Reshaping a helical minibinder against a bacterial SGNH esterase

The starting design is a helical minibinder of 78 residues, and the modelling finds no convincing way to seat it on its target, a bacterial protein with an SGNH hydrolase-type esterase domain. Every structure and binding outcome here is predicted, not measured.

Target: MLKGIFSFIGLTVFCANAWAQEKTLVFLGDSLTAGFGLAEDASFPSQIEERLKAEGMGWKVVNAGVSGDTTSGGLKRLPWVMKSKPDAVFVALGSNDGLRGLDPAVSKANLENIVRSLKKSGVRVILAGAQLPVNYGGDYRDAFSKIYPALAKREKVPLYPFLLEGVAMNPRLNLPDGLHPNEEGQKVIAENVFKFLKPILWQK

Starting binder: MISFKDGMNVLENIFKIVKKLYKNGKLTPEKRKEYRKELIKMRKKLKELKKQPDEDKAKKTLEELRAAVMPLFDELGI

Predicted starting complex, target first:
């Protein structure tokens, strides 16, 4: 009798929570996030939204990817991102900084400002790491790649270690430029990132 | 701060991208010729700076390289 009442009450509470206000996840990024060269529904943010909906998790996605964007560009766009009143922001910037050979100290400062500004506004921040191709100088690659774990530790935010994990340098998963994931590459990113995000986004 | 060696690596990476786009039919012969002309010009400038190092001149040349390849970066979504 008490177990039956608890199960009915538990189901009612769960159903009520399923109809609670929808939360907004913003993907703040560059061409990788925008889905450069592809239809928008093939982008990894759109595919993650499909997965979130299929799991009944109560999140909508805003794709704030801008092709060619740098950490400086992302910082400048932050007020615009905030217009969607995000509950969480997935920050994936810095690849273009590195590909262009920009100063890692400048990229680090911009990412720090992005993360701190979002946190000050009460937004949950998830950081995604970037790595440069091996043909870049070892010291530069290392300085650049170290930004992300150090920032995530200092700011106490979750780190997805490498956005392009399982996709980078695979010709079957990239467009002819060898830089931008094709549709299947975007699917791999979406699967990996969703697996990482799911426990974080359930924790409210 | 980017070094001369890092500037050469950026330049050579852009050469590889242009070659790959052309080989895969995503760049017209005219556009390929245009980008390569600019890249070859920048390579010459960087090689001359390697022979006669000048820190201020190297910084200006790297800034000029970035500005000159900005249209290529925009077209490639970089």
């Amino acid at each position: 009798m008490l177990k039956g009442i608890f199960s009915f009450i538990g189901l009612t509470v769960f159903c009520a929570n399923a109809w609670a206000q929808e939360k907004t996840l913003v993907f703040l990024g560059d061409s990788l996030t925008a889905g450069f060269g592809l239809a928008e529904d093939a982008s990894f943010p759109s595919q993650i939204e499909e997965r979130l909906k299929a799991e009944g998790m109560g999140w909508k996605v805003v794709n704030a990817g801008v092709s060619g964007d740098t950490t400086s560009g992302g910082l400048k766009r932050l007020p615009w991102v905030m217009k969607s009143k995000p509950d969480a922001v997935f920050v994936a910037l810095g690849s273009n900084d590195g590909l262009r050979g920009l100063d890692p100290a400048v990229s680090k400062a911009n990412l720090e400002n992005i993360v701190r500004s979002l946190k000050k506004s009460g937004v949950r921040v998830i950081l995604a790491g970037a790595q440069l191709p091996v043909n870049y100088g070892g010291d530069y690659r290392d300085a650049f790649s170290k930004i992300y774990p150090a920032l995530a530790k200092r700011e106490k935010v979750p780190l997805y270690p490498f956005l392009l994990e399982g996709v980078a340098m695979n010709p079957r998963l990239n467009l002819p430029d060898g830089l931008h994931p094709n549709e299947e590459g975007q699917k791999v990113i979406a699967e990996n990132v969703f697996k990482f995000l799911k426990p974080i986004l359930w924790q409210k | 701060m980017i070094s001369f060696k890092d500037g050469m690596n950026v330049l050579e990476n852009i050469f590889k991208i242009v070659k790959k786009l052309y080989k895969n039919g995503k760049l017209t012969p005219e556009k390929r010729k245009e980008y390569r002309k600019e890249l070859i010009k920048m390579r010459k400038k960087l090689k001359e700076l390697k022979k006669q190092p000048d820190e201020d001149k190297a910084k200006k040349t790297l800034e000029e390289l970035r500005a000159a390849v900005m249209p290529l970066f925009d077209e490639l979504g970089i």

Each variant is built on the incumbent, the best design so far, and compared with it. Substitutions are always in the binder and come in pairs, so their individual effects are a matter of inference.

N24I+E75F leaves predicted affinity about where it was. The substitutions put hydrophobic side chains in place of polar ones on helices 1 and 3, but the binder still has no reliable pose, so there are no contacts to interpret. The starting design remains the incumbent.

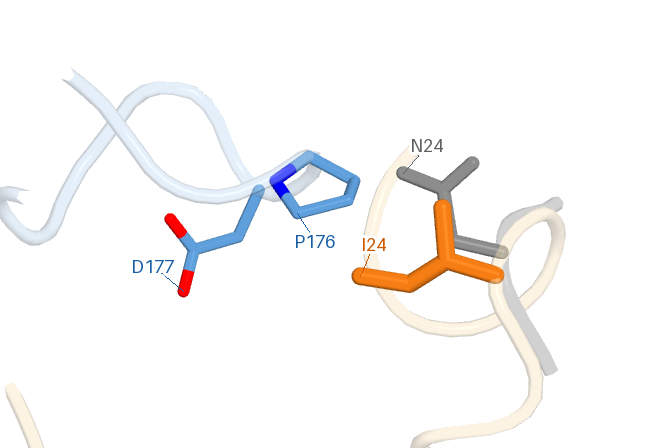
N24I near target P176 and D177, with the old binder laid onto the new pose, the old side chain gray, the new one orange and target residues blue. These views use one predicted model apiece and draw its polar contacts as dashes; the text follows the consensus of the predictions, so the two can differ.

D6I+N24A is predicted to stabilize the complex greatly. A defined pose emerges, with helix 1 placing I6 against target G101 and Y140, while A24 just grazes target P176. Trading a carboxylate for a hydrocarbon beside a glycine and an aromatic ring is the likelier source of the gain, though the alanine may contribute. Both substitutions are kept.

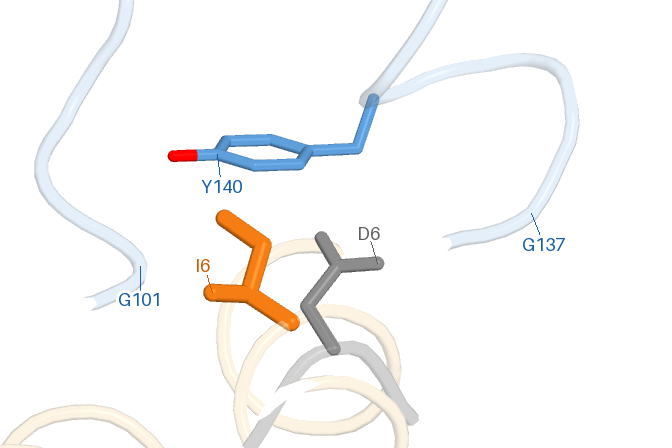
D6I with target G101, G137 and Y140.

With E75R+I78L, predicted affinity is lower. On helix 3, R75 gives up a marginal contact with target F36. In the terminal loop, L78 keeps the backbone hydrogen bond to target R100 but loses isoleucine's packing on target N96, L99 and L179. Binder K26, R66 and G77 also lose contacts, although F73 gains target L99. Leucine's shape seems a poorer fit here, and the pair is dropped.

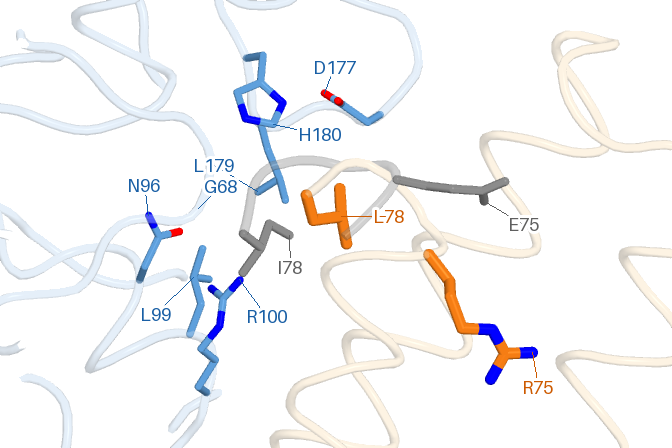
I78L and E75R with target N96, L99, R100 and L179.

Predicted affinity is higher for N9G+M70S, which becomes the incumbent. On helix 1, N9 lay against target Y136 and hydrogen bonded to its backbone. G9 instead bonds through its own backbone to target N135, and binder V10 now reaches target Y136, so removing the side chain may let the helix settle closer. On helix 3, S70 loses only methionine's faint contact with target R100.

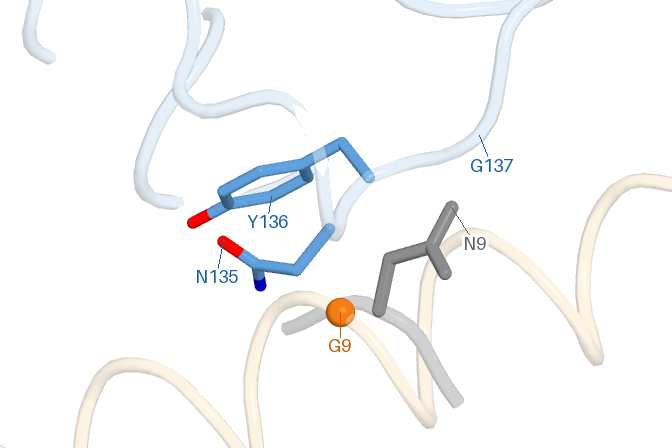
N9G with target N135, Y136 and G137.

A24D+L76I is predicted to destabilize the complex severely. A24 had come to rest on target P176, a nonpolar surface ill suited to a charge, and D24 loses that contact. At the end of helix 3, I76 only brushes target F36 and H180, without the backbone hydrogen bond that L76 made to the histidine. Either loss could matter, and neither substitution is kept.

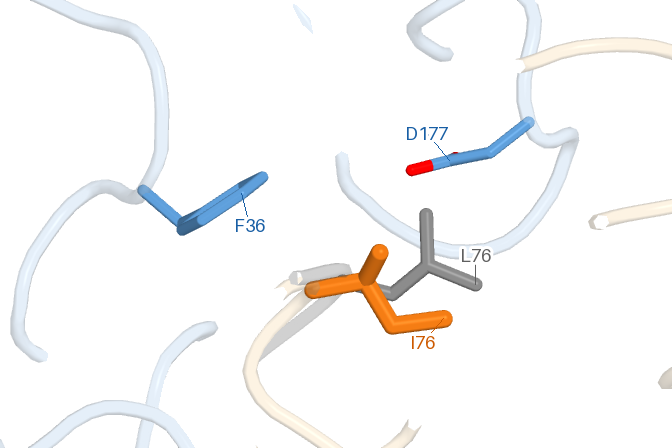
L76I with target F36 and D177.

I6F+R66K gives a much lower predicted affinity and is discarded. F6 meets the same target residues as I6, G101 and Y140, so the clearer change is on helix 3. There R66 packed on target R100 and L102 and hydrogen bonded to the backbone of target G101, whereas K66 hardly reaches them, and a new salt bridge from binder D74 to target R100 does not compensate. Arginine's reach and flat guanidinium probably matter beyond its charge, though the bulkier F6 may share the blame.

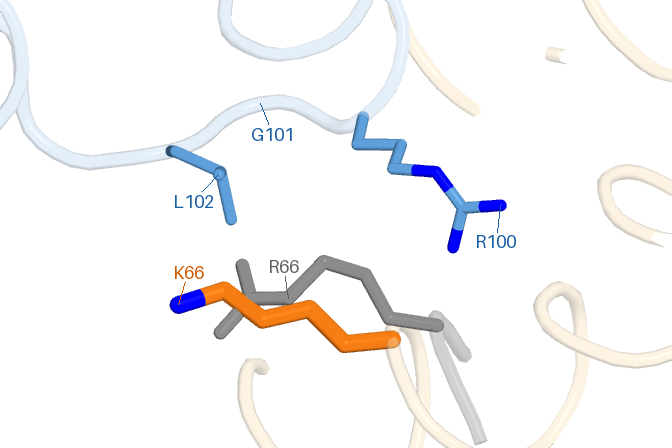
R66K with target R100, G101 and L102.

K5R+E75A makes no appreciable difference to predicted affinity. On helix 1, R5 exchanges lysine's glancing contact with target Y136 for a salt bridge to target D139, while A75 loses touch with target F36. An exposed ion pair often earns little because water competes for both partners, which may be the case here. The incumbent stands.

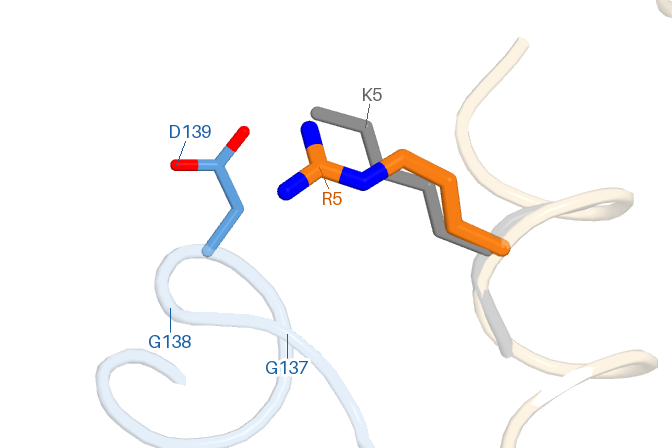
K5R with target G137, G138 and D139.

For I6H+I17H, predicted affinity falls sharply. The isoleucines held helix 1 against target G101 and Y140 at position 6 and target L179 at position 17, and with histidines the binder no longer adopts a dependable pose. Polar rings are presumably poor replacements at these hydrophobic contacts, so both isoleucines stay.

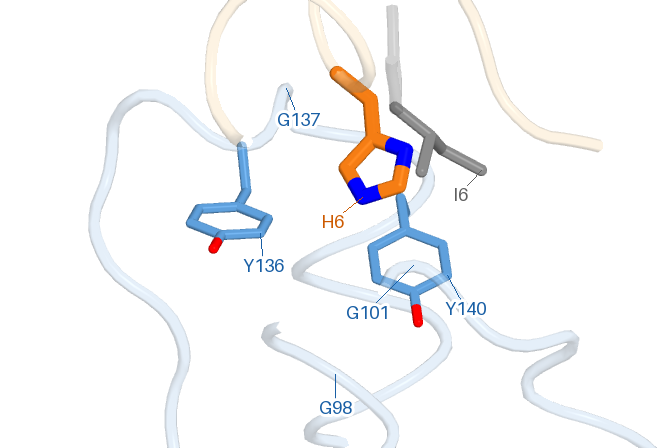
I6H with target G101, Y136 and Y140.

L21H+L76Q is predicted to destabilize the complex strongly and is set aside. On helix 1, H21 loses leucine's packing on target D177, and binder A24 comes away from target P176. Q76 preserves the backbone hydrogen bond to target H180, so that bond alone is not enough. Both leucines may supply nonpolar bulk that seats this end of the binder.

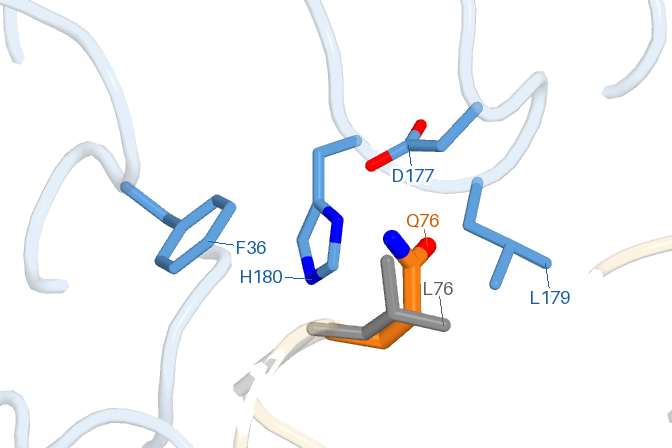
L76Q with target F36, D177, L179 and H180.

I2F+N13Q is predicted to stabilize the complex, and both substitutions are carried forward. I2 had no consistent partner, but F2, at the start of helix 1, packs on target P104 and Y140. Further along, Q13 retains asparagine's contact with target Y136 and, being a methylene longer, also hydrogen bonds to target N135. Each is a plausible contributor.

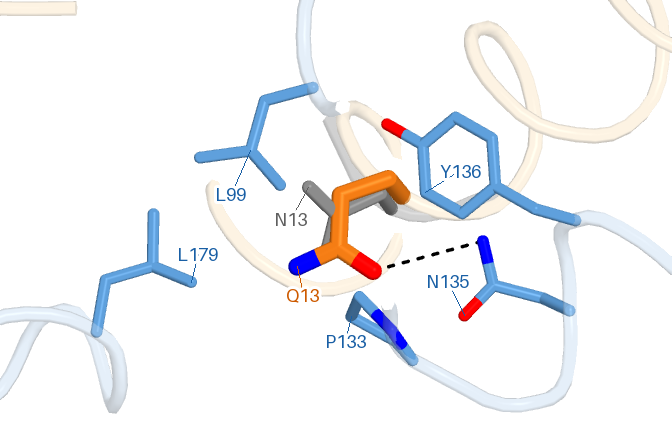
N13Q with target P133, N135 and Y136.

L21F+I78V lowers predicted affinity. F21 lies on target D177 just as leucine did. The shorter V78 keeps target L99 and the backbone bond to target R100, and picks up target N96, but no longer reaches target L179. Binder D74 gains its salt bridge, while binder K26 and R66 lose packing on target P176 and R100, respectively. Valine may underfill the site, and the incumbent is unchanged.

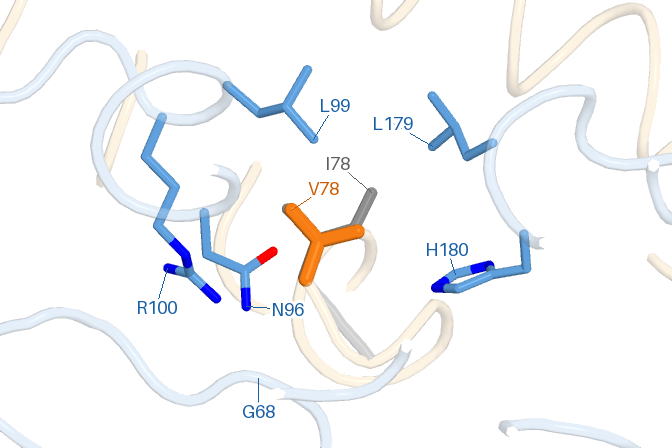
I78V with target N96, L99, R100 and L179.

Predicted affinity is also lower with L21F+G77A, which is not retained. In the terminal loop, A77 keeps glycine's backbone hydrogen bonds to target S31 and G68 and adds packing on target F36 and S67, so its contacts do not explain the result. F21 again sits on target D177 and binder K26 again loses target P176, which casts some suspicion on the phenylalanine.

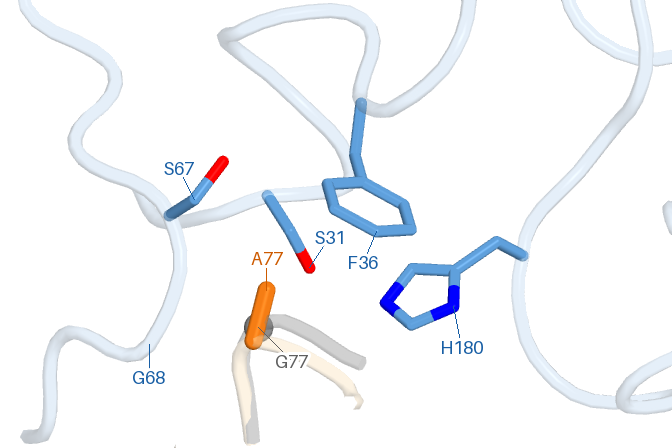
G77A with target S31, F36, S67 and G68.

I17F+K26F is predicted to destabilize the complex. F17 still packs on target L179, and F26, in the loop after helix 1, still packs on target P176. The rings find no new partners, but the contacts offer no clear cause for the decline. I17 and K26 remain.

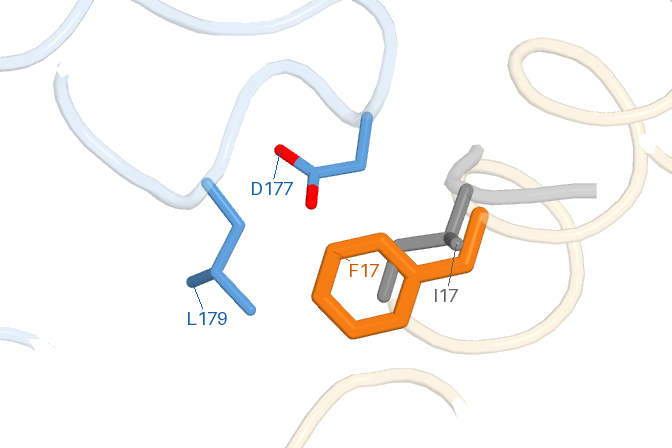
I17F with target D177 and L179.

E12P+L76P brings a steep drop in predicted affinity. E12 packed on target N135, and L76 packed on target D177 while bonding through its backbone to target H180; the variant has no trustworthy pose at all. Proline cannot donate a backbone hydrogen bond and probably distorts helix 1, helix 3 or both. The pair is rejected.

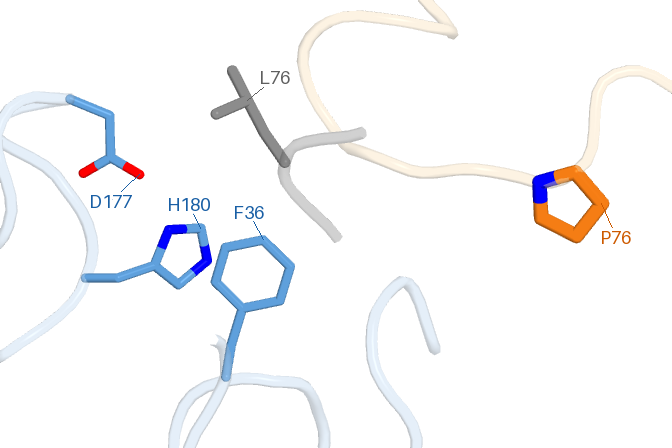
L76P with target F36, D177 and H180, the variant laid onto the earlier design's pose.

With Q13H+I17L, predicted affinity is below the incumbent's. H13 keeps target Y136 and adds target L99 and L179, but gives up the hydrogen bond to target N135. L17 adds target D177 to its contact with target L179, while binder K26 loses target P176. The broader packing may simply fit less well than the flexible glutamine and branched isoleucine, which both stay.

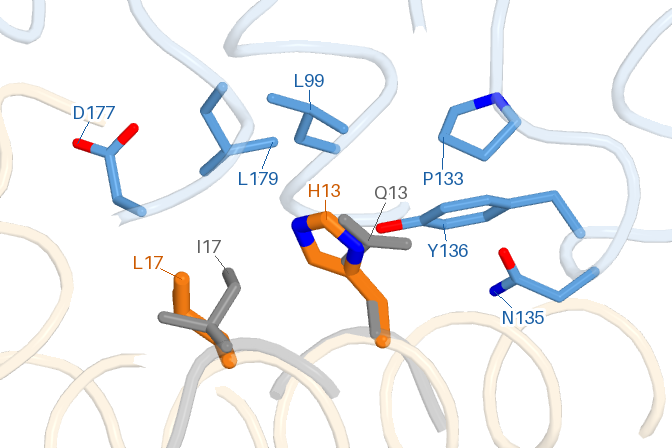
Q13H and I17L with target L99, N135, Y136, D177 and L179.

K20N+I78F raises predicted affinity and becomes the incumbent. Position 20 on helix 1 only skims target P176 and D177, before and after. F78 keeps isoleucine's contacts with target L99, R100 and L179 and extends to target D177 and H180. Binder Q13 gains packing on target P133 and L179, and binder L21 on target P176, while hydrogen bonds are lost from binder Q13, L76 and G77 to target N135, H180 and G68, respectively. The ring probably fills the site well enough to outweigh those losses.

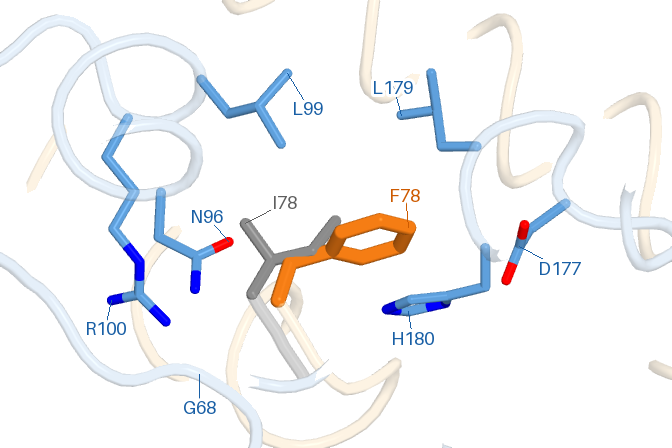
I78F with target L99, R100, D177, L179 and H180.

G9N+L21M is predicted to destabilize the complex and is not kept. N9 recovers its contacts with target Y136 at the expense of glycine's backbone bond to target N135. Binder Q13 regains its bond to target N135 but leaves target L179, and binder V10 picks up target R100. M21 holds target D177 but loses target P176. This fits the earlier preference for glycine at 9, though methionine could also be responsible.

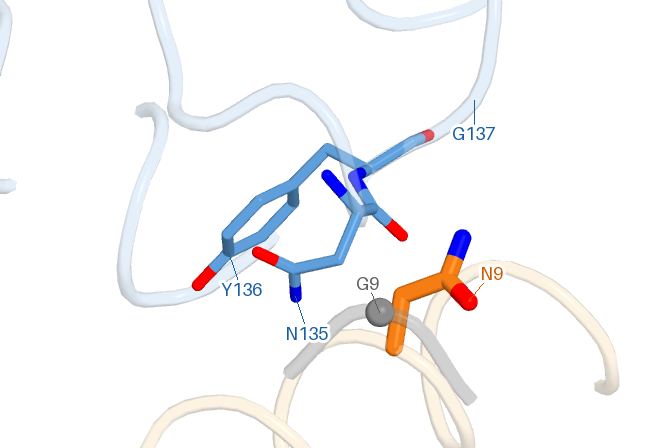
G9N with target N135, Y136 and G137.

The best design overall carries I2F+D6I+N9G+N13Q+K20N+N24A+M70S+I78F. Its interface is confidently modelled, and its predicted affinity is far higher than that of the start.

Final binder: MFSFKIGMGVLEQIFKIVKNLYKAGKLTPEKRKEYRKELIKMRKKLKELKKQPDEDKAKKTLEELRAAVSPLFDELGF

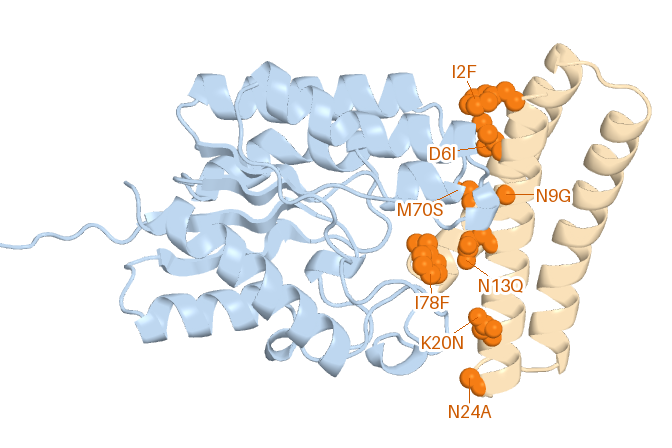
The final complex, with the target pale blue, the binder pale orange and side chains that differ from the start as orange spheres.

Against this target, the predictions favor a largely hydrophobic face along binder helix 1: isoleucine at 6 against target G101 and Y140, isoleucine at 17 against target L179, leucine at 21 against target P176 and D177, and a small alanine at 24 on target P176. Around target P133, N135 and Y136 they favor glycine at 9 and glutamine at 13, with E12 alongside. F2 adds an aromatic contact, which in the final model is with target D139.

At the other end of the chain, they favor arginine at 66 for the backbone of target G101 and packing on L102, with binder S70, F73 and D74 gathered around target R100. Leucine is preferred at 76, glycine at 77, where its backbone bonds to target S31 and H180, and phenylalanine at 78 among target L99, D177, L179 and H180.

With the caveat that no substitution is tested alone, the predictions argue against prolines in the helices, polar or charged groups on the hydrophobic face, and leucine or valine at 78. Even conservative swaps at 17, 21, 66 and 76 accompany lower predicted affinity, and an added salt bridge is no assurance of a gain.